Q: What chemical problem does this site pose?

A: The target, a DinB-like domain-containing protein, presents helices flanked by loops. A binder has to cover greasy and aromatic side chains while finding partners for nearby charges and exposed backbone. All structures and binding outcomes here are computed, and none comes from an assay.

Q: The target sequence is: MKTELKQDIGTTFGQFSDTVSLFTQSEVNQIPFEGSWTAGQVARHIIKATSGLRQVCEANTQKLAANYDEKIPALQGIFLDFSTKYDSPDFIYPEDREYDKTELISSLQRIEKEMQDIAENYDLTLTCMDFEIPGIGNLTIYELLFFCNVHAKRHLNQLKNIYTVVKN

The starting design, a 75-residue minibinder, is: GLTEARAYAILWNALWIAGAGLENINFDDVSFPEEKAEKYEEAAEYLLENAPERFDESEKEIIRKLIEIFRRVAQ

Predicted starting complex, target first:
Amino acid sequence: MKTELKQDIGTTFGQFSDTVSLFTQSEVNQIPFEGSWTAGQVARHIIKATSGLRQVCEANTQKLAANYDEKIPALQGIFLDFSTKYDSPDFIYPEDREYDKTELISSLQRIEKEMQDIAENYDLTLTCMDFEIPGIGNLTIYELLFFCNVHAKRHLNQLKNIYTVVKN
Amino acid sequence: GLTEARAYAILWNALWIAGAGLENINFDDVSFPEEKAEKYEEAAEYLLENAPERFDESEKEIIRKLIEIFRRVAQ
């Protein structure tokens, strides 16, 4: 359970940091094509989307789930639908700011370490009572880490596509 | 009772429902559970009052817009 999850987190965020590092400071803030986010905006999005993770895992947990991973199929279904929406940027407006490349990489590395620490040291079978998804309900810490990591994987693919455009 | 940790967790939950963090959000497309709206409002107000340093100015603006929505849904 936790060894495989820690490996997946390390792969996802390690590749994310490595990919950001391939951009120059200028390229991190370059719009690759009309309607696209910059690499910096994608990285910032992931940083913000994982910012509350430790607080959710610590604030209010209870042992409620019969199986620690029962909601994984439902969570995967959400990201398939979310993927369709992110291919259409017509309703999402990125922040109007430039990002520091080194700061983005440092933040991604801190998130990786934090998620791996939670995966190693927390009881992943506990349910997070202050976080729930409509139609699905509350998640175990395992399911929450999975959810955050799969979201990051999707944006890693987006980042890699941005890289190919910016470098070609 | 509400603490900084619980308020942050509750607000972070609302942000995920809004569809991807404290970035630009299409507020016309989001739907929040009516039964949770008062709790979301309380958490967001608590953080702006007691831990504003957690957020930059663009994030605070998004939180203020979310508070307005939560108040409307809670009516």

How do they meet?

A: The binder's first helix lays W12 against target L53, V56 and F131, and W16 against F131, F147 and H151. A binder loop then reaches target K48 and Y93. Each trial makes one swap in the incumbent, the best design so far.

Q: The first trial is N to H at position 26, a loop residue with no stable target contact. What happens?

A: Predicted affinity increases, and H26 is carried forward. It rests against target F91 and Y93, and its backbone hydrogen-bonds to that of F91. Binder E23 also gains a hydrogen bond to target H45. The imidazole ring probably suits these aromatic neighbours and helps seat the loop.

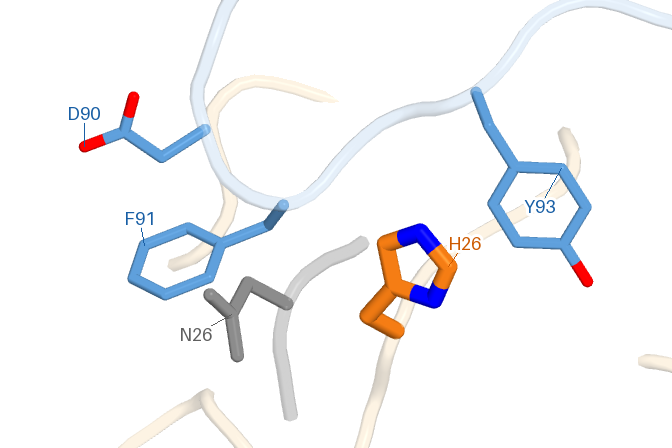
N to H at position 26 near target D90, F91 and Y93, with the old side chain gray, the new one orange and target residues blue. Here and below, any dashes link polar atoms that lie close in one sampled model; a bond that most other predictions lack is treated as absent in the text.

Q: What about A to L at position 18, where the first helix now meets target F91?

A: Predicted affinity is lower, so A18 stays. Leucine only grazes target F91 and I92. Its extra bulk apparently finds no pocket to fill.

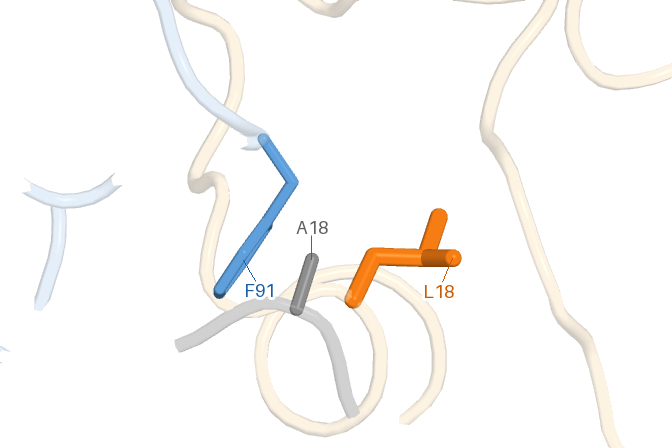
A to L at position 18, beside target F91.

Q: Binder E23, in the loop, hydrogen-bonds to target H45 and lies against I92. How does E to Y at position 23 fare?

A: The swap is dropped, as predicted affinity decreases. The binder repositions, tyrosine merely brushes target residues including W37, H45 and Y86, and binder N24 loses its hold on target Y93. The ring seems a poor substitute for a carboxylate beside H45.

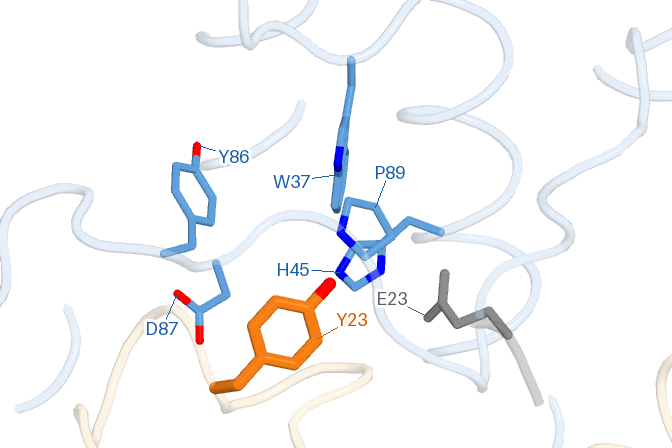
E to Y at position 23, with the old binder laid onto the new pose, near target W37, H45, Y86, D87 and P89.

Q: Further along the loop, D29 leans on target F91. What does D to S at position 29 do?

A: It gives higher predicted affinity, and the incumbent now carries H26 and S29. Serine still touches F91, and binder N24 gains a hydrogen bond to the backbone of target P94, although binder A18 and I25 lose contact with F91. A small neutral residue may be easier than a carboxylate to place beside an aromatic ring and near target D90.

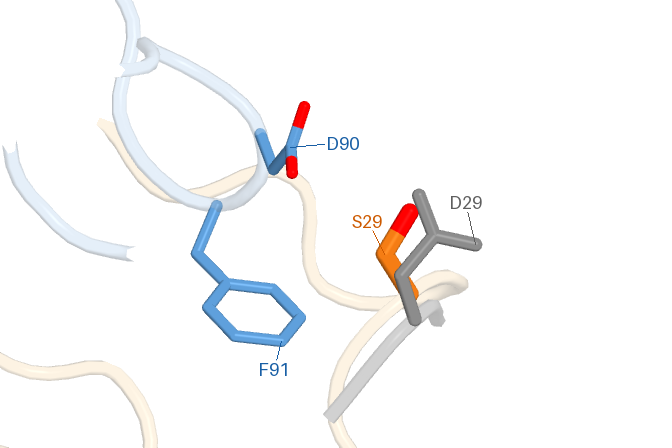
D to S at position 29, near target D90 and F91.

Q: In the third helix, E59 forms a salt bridge with target K48. What follows from E to N at position 59?

A: Predicted affinity decreases sharply, and E59 is kept. Asparagine has no lasting target contact, and binder W12 loses its contact with target L53 and its hydrogen bond to the A49 backbone. A shorter, neutral side chain presumably cannot hold the lysine.

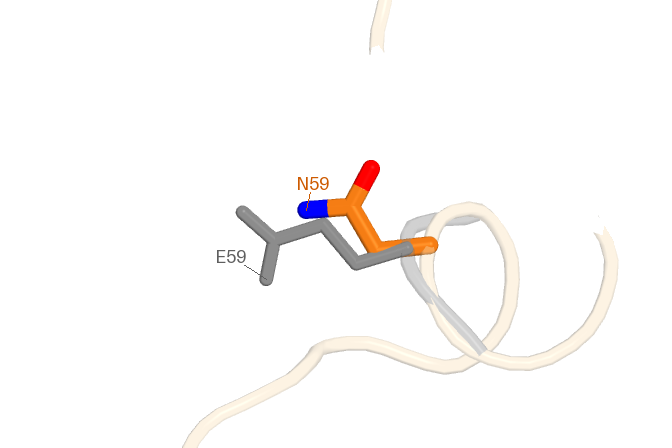
E to N at position 59, with the old binder laid onto the new pose and no target residue close enough to draw.

Q: Loop residue N24 lies against target Y93 and hydrogen-bonds to the backbone of Y93 and P94. And N to D at position 24?

A: Predicted affinity is lower, leaving the incumbent unchanged. Aspartate forms a salt bridge with target K48 but gives up Y93 and P94. Unlike the amide, its side chain cannot donate a hydrogen bond, and the new charge pair apparently does not repay the loss.

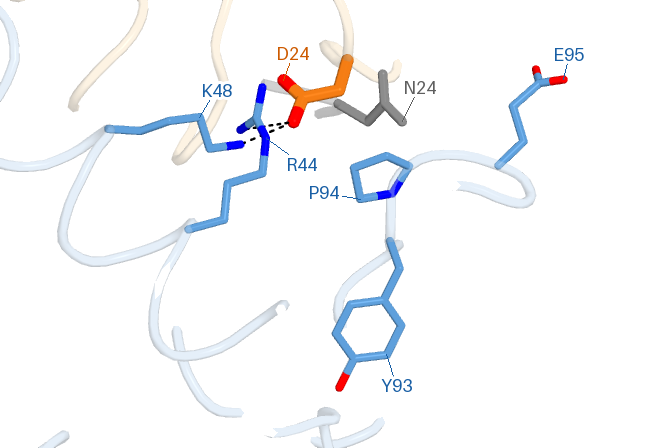
N to D at position 24, near target R44, K48, Y93, P94 and E95.

Q: E to D at position 23 shortens the side chain that touches target H45, K48 and I92. What is the result?

A: Predicted affinity decreases, so glutamate remains. Aspartate pairs with target R44 instead, the binder moves, and its W12 loses target L144 and C148. Charge alone seems insufficient; glutamate's reach probably matters too.

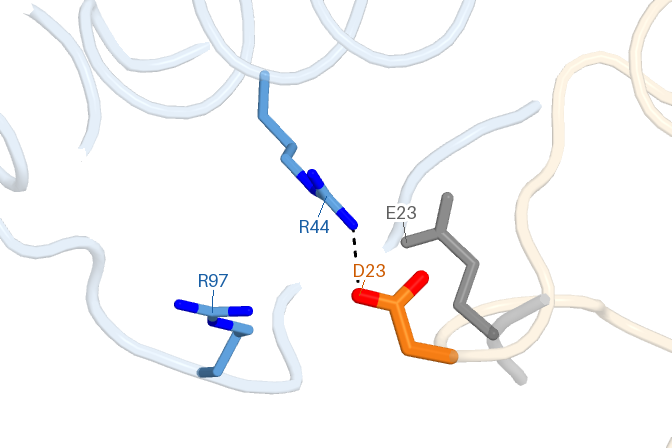
E to D at position 23, with the old binder laid onto the new pose, near target R44 and R97.

Q: Binder H26 sits against target F91 and Y93, with a backbone hydrogen bond to F91. How about H to F at position 26?

A: Predicted affinity is much lower, and histidine stays. Phenylalanine finds no consistent contact as the binder settles differently. An aromatic ring is evidently not enough, and histidine's smaller size or polar nitrogens may be what fits here.

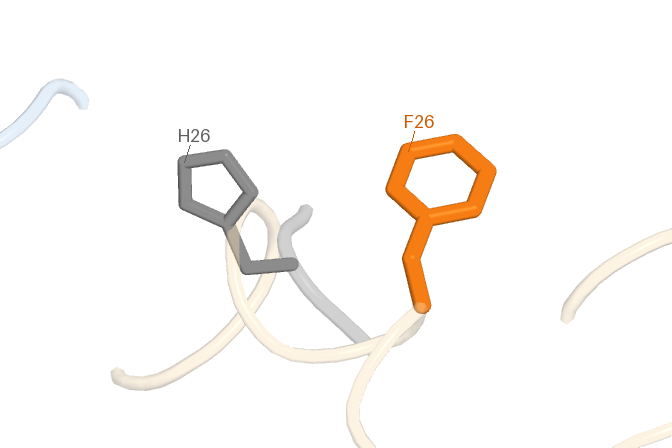
H to F at position 26, with the old binder laid onto the new pose and no target residue close enough to draw.

Q: In the first helix, N13 touches target F131 and hydrogen-bonds to the E132 backbone. What comes of N to Y at position 13?

A: A large decrease in predicted affinity rules it out. No reliable pose emerges, so new contacts cannot be described. Tyrosine may be too bulky for a spot so near the target's backbone.

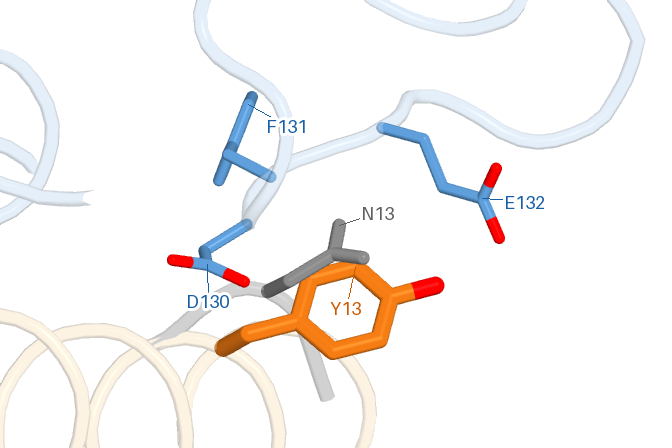
N to Y at position 13, near target D130, F131 and E132.

Q: And N to R at position 13, replacing that same partner of target F131 and E132?

A: Again predicted affinity is far lower, with no trustworthy pose, and N13 stays. Arginine could in principle pair with target D130 or E132, but both swaps suggest that this position needs a compact side chain.

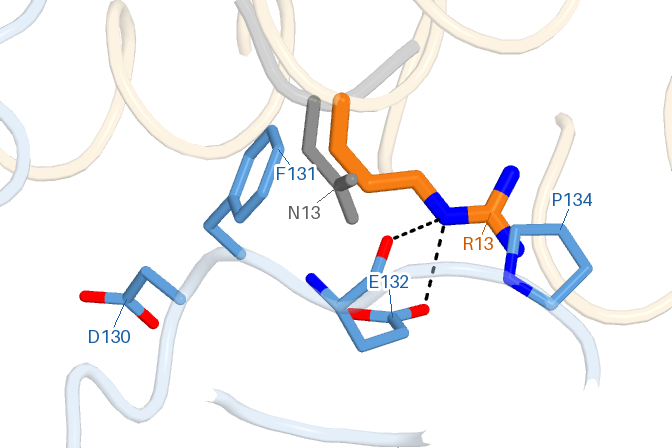
N to R at position 13, near target D130, F131, E132 and P134.

Q: What does N to R at position 24 do, where asparagine holds target Y93 and P94?

A: Predicted affinity decreases steeply, so the incumbent stands. Arginine only skims target P89 and Y93. Binder E23 also loses target H45, and binder H26 loses its backbone bond to F91. With either charge disfavored, a short neutral amide seems to keep this loop aligned.

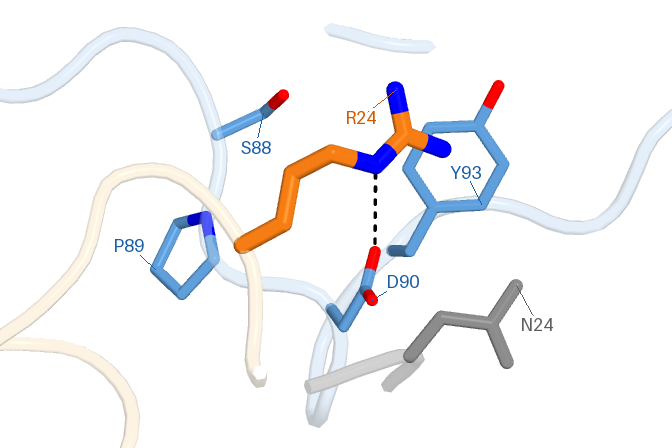
N to R at position 24, with the old binder laid onto the new pose, near target S88, P89, D90 and Y93.

Q: Binder R54, in another loop, makes only glancing contact with target Q55. What happens with R to S at position 54?

A: The swap is discarded, with much lower predicted affinity. Serine has no regular target contact, the binder shifts, and its W12 loses the A49 backbone bond and L144 on the target. Arginine's slight contact does not explain so large an effect.

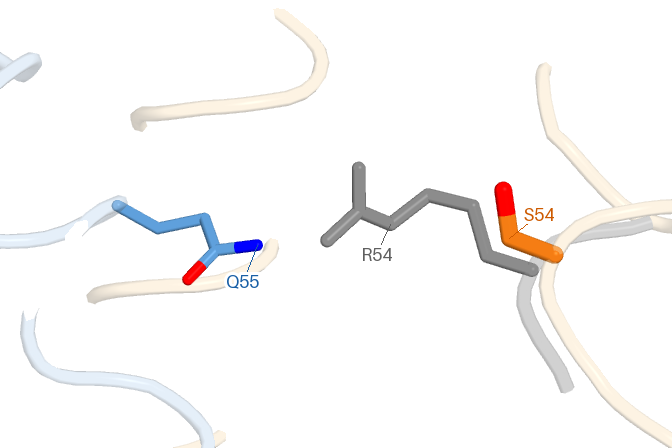
R to S at position 54, near target Q55.

Q: A9, in the first helix, sits against target V56. How does A to K at position 9 turn out?

A: Predicted affinity decreases greatly, and alanine is retained. The variant has no dependable pose. A long charged side chain probably cannot fit where a methyl group meets the target's helix.

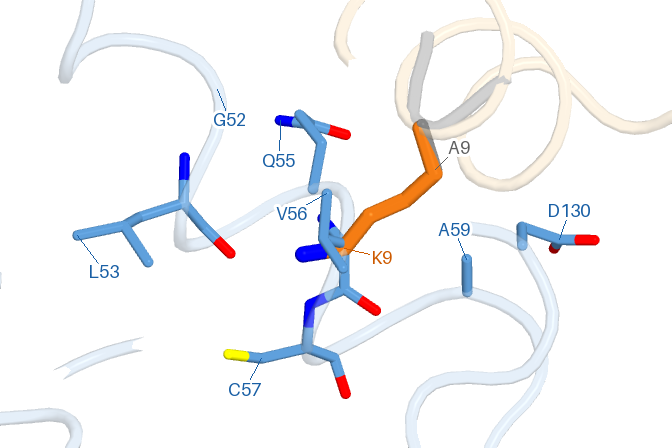
A to K at position 9, with the variant laid onto the earlier design's pose, near target G52, L53, Q55, V56, C57, A59 and D130.

Q: What about R to L at position 54, replacing the arginine that brushes target Q55?

A: Predicted affinity is far lower, so R54 stays. Leucine makes no persistent contact, and binder A5 loses target A59. The contacts again explain little; arginine might support the binder's own fold or contribute a useful charge.

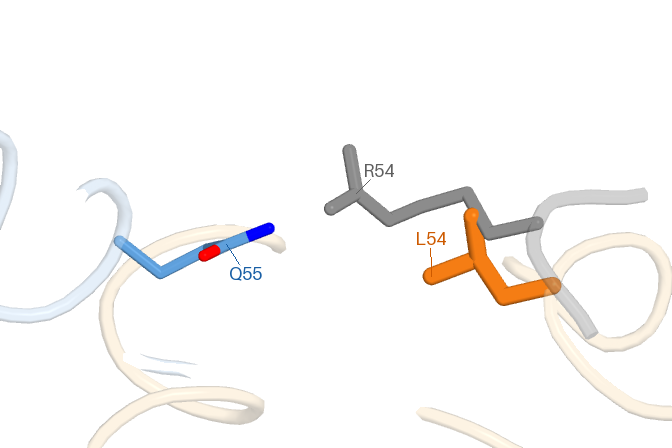
R to L at position 54, near target Q55.

Q: Loop residue L22 just grazes target K48. What is the effect of L to K at position 22?

A: There is a large decrease in predicted affinity, and leucine is kept. Lysine meets target S88 in an altered pose, while binder E23 loses target K48 and binder N24 loses its backbone bond to Y93. Leucine may position the loop for its neighbours.

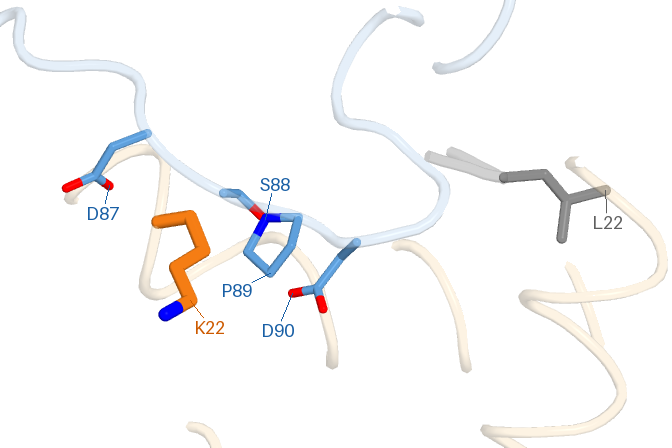
L to K at position 22, with the old binder laid onto the new pose, near target D87, S88, P89 and D90.

Q: L to G at position 22 removes that side chain, with its light touch on target K48. What then?

A: The incumbent holds, because predicted affinity is much lower. Glycine scarcely reaches target Y86 and D90, the binder moves, and the same E23 and N24 contacts disappear. That points to the missing leucine, more than lysine's charge, as the shared cause.

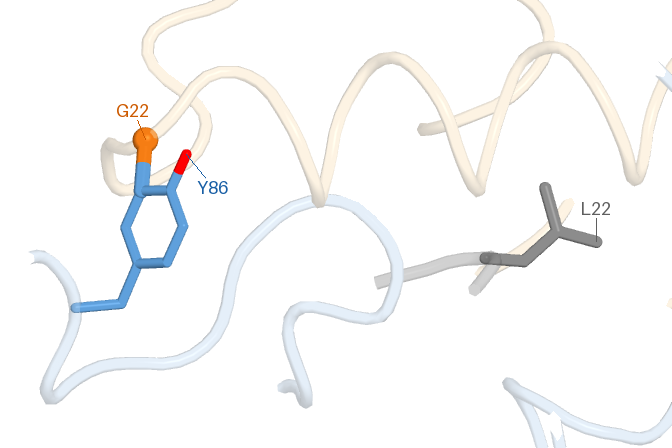
L to G at position 22, with the old binder laid onto the new pose, near target Y86.

Q: How does E to I at position 23 compare, given glutamate's contacts with target H45, K48 and I92?

A: Predicted affinity decreases sharply, and E23 remains. Isoleucine rests on target Q41 in a changed pose, and binder N24 loses its backbone bond to Y93. Tyrosine, aspartate and isoleucine all forfeit the H45 hydrogen bond, suggesting that both length and a carboxylate are needed.

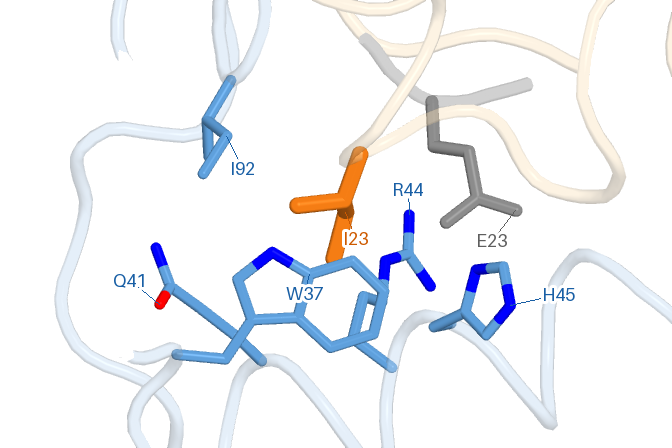
E to I at position 23, with the old binder laid onto the new pose, near target W37, Q41, R44, H45 and I92.

Q: In the first helix, R6 touches target A59 and N60 and forms a salt bridge with D130. What does R to M at position 6 bring?

A: Far lower predicted affinity, so arginine stays. Methionine still touches A59 and D130 but cannot form the salt bridge, and binder E23 loses target H45. The charge pair likely helps anchor this end of the helix.

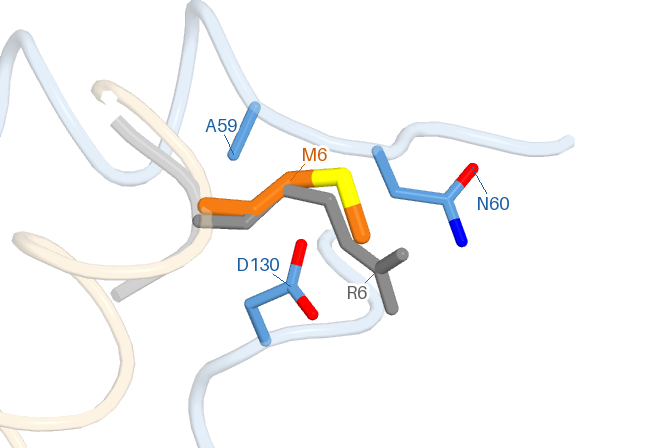
R to M at position 6, near target A59, N60 and D130.

Q: Which design is best overall?

A: The one with H26 and S29, which has a confidently modelled interface and much higher predicted affinity than the start.

Its sequence is: GLTEARAYAILWNALWIAGAGLENIHFDSVSFPEEKAEKYEEAAEYLLENAPERFDESEKEIIRKLIEIFRRVAQ

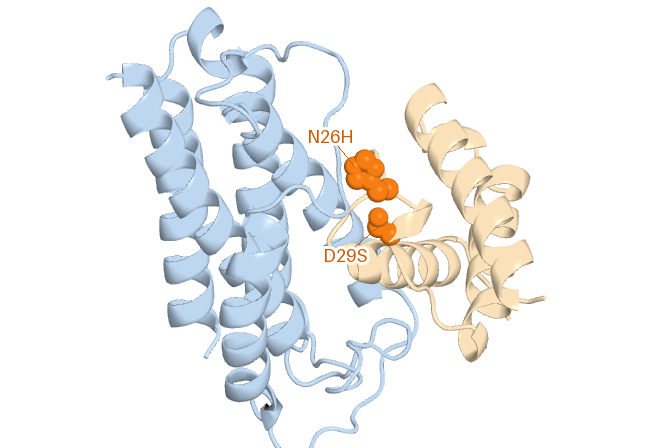
The final complex, with the target pale blue, the binder pale orange and the side chains that differ from the start as orange spheres.

Q: What does this target want from a binder?

A: The predictions favor a helix that sets W12 and W16 into the hydrophobic surface around target F131, though no swap tests either tryptophan. Beside them, the binder needs a small A9 against target V56 and a compact, polar N13 at the E132 backbone. Salt bridges from binder R6 to target D130 and binder E59 to target K48 appear important.

In the binder's loop, the predictions favor glutamate at 23 for target H45, asparagine at 24 for Y93 and P94, and histidine at 26 and serine at 29 for F91. They argue against bulk at binder positions 9, 13 and 18, against trading the loop's hydrogen bonds for new salt bridges, and against treating L22 or R54 as expendable because they touch the target so lightly.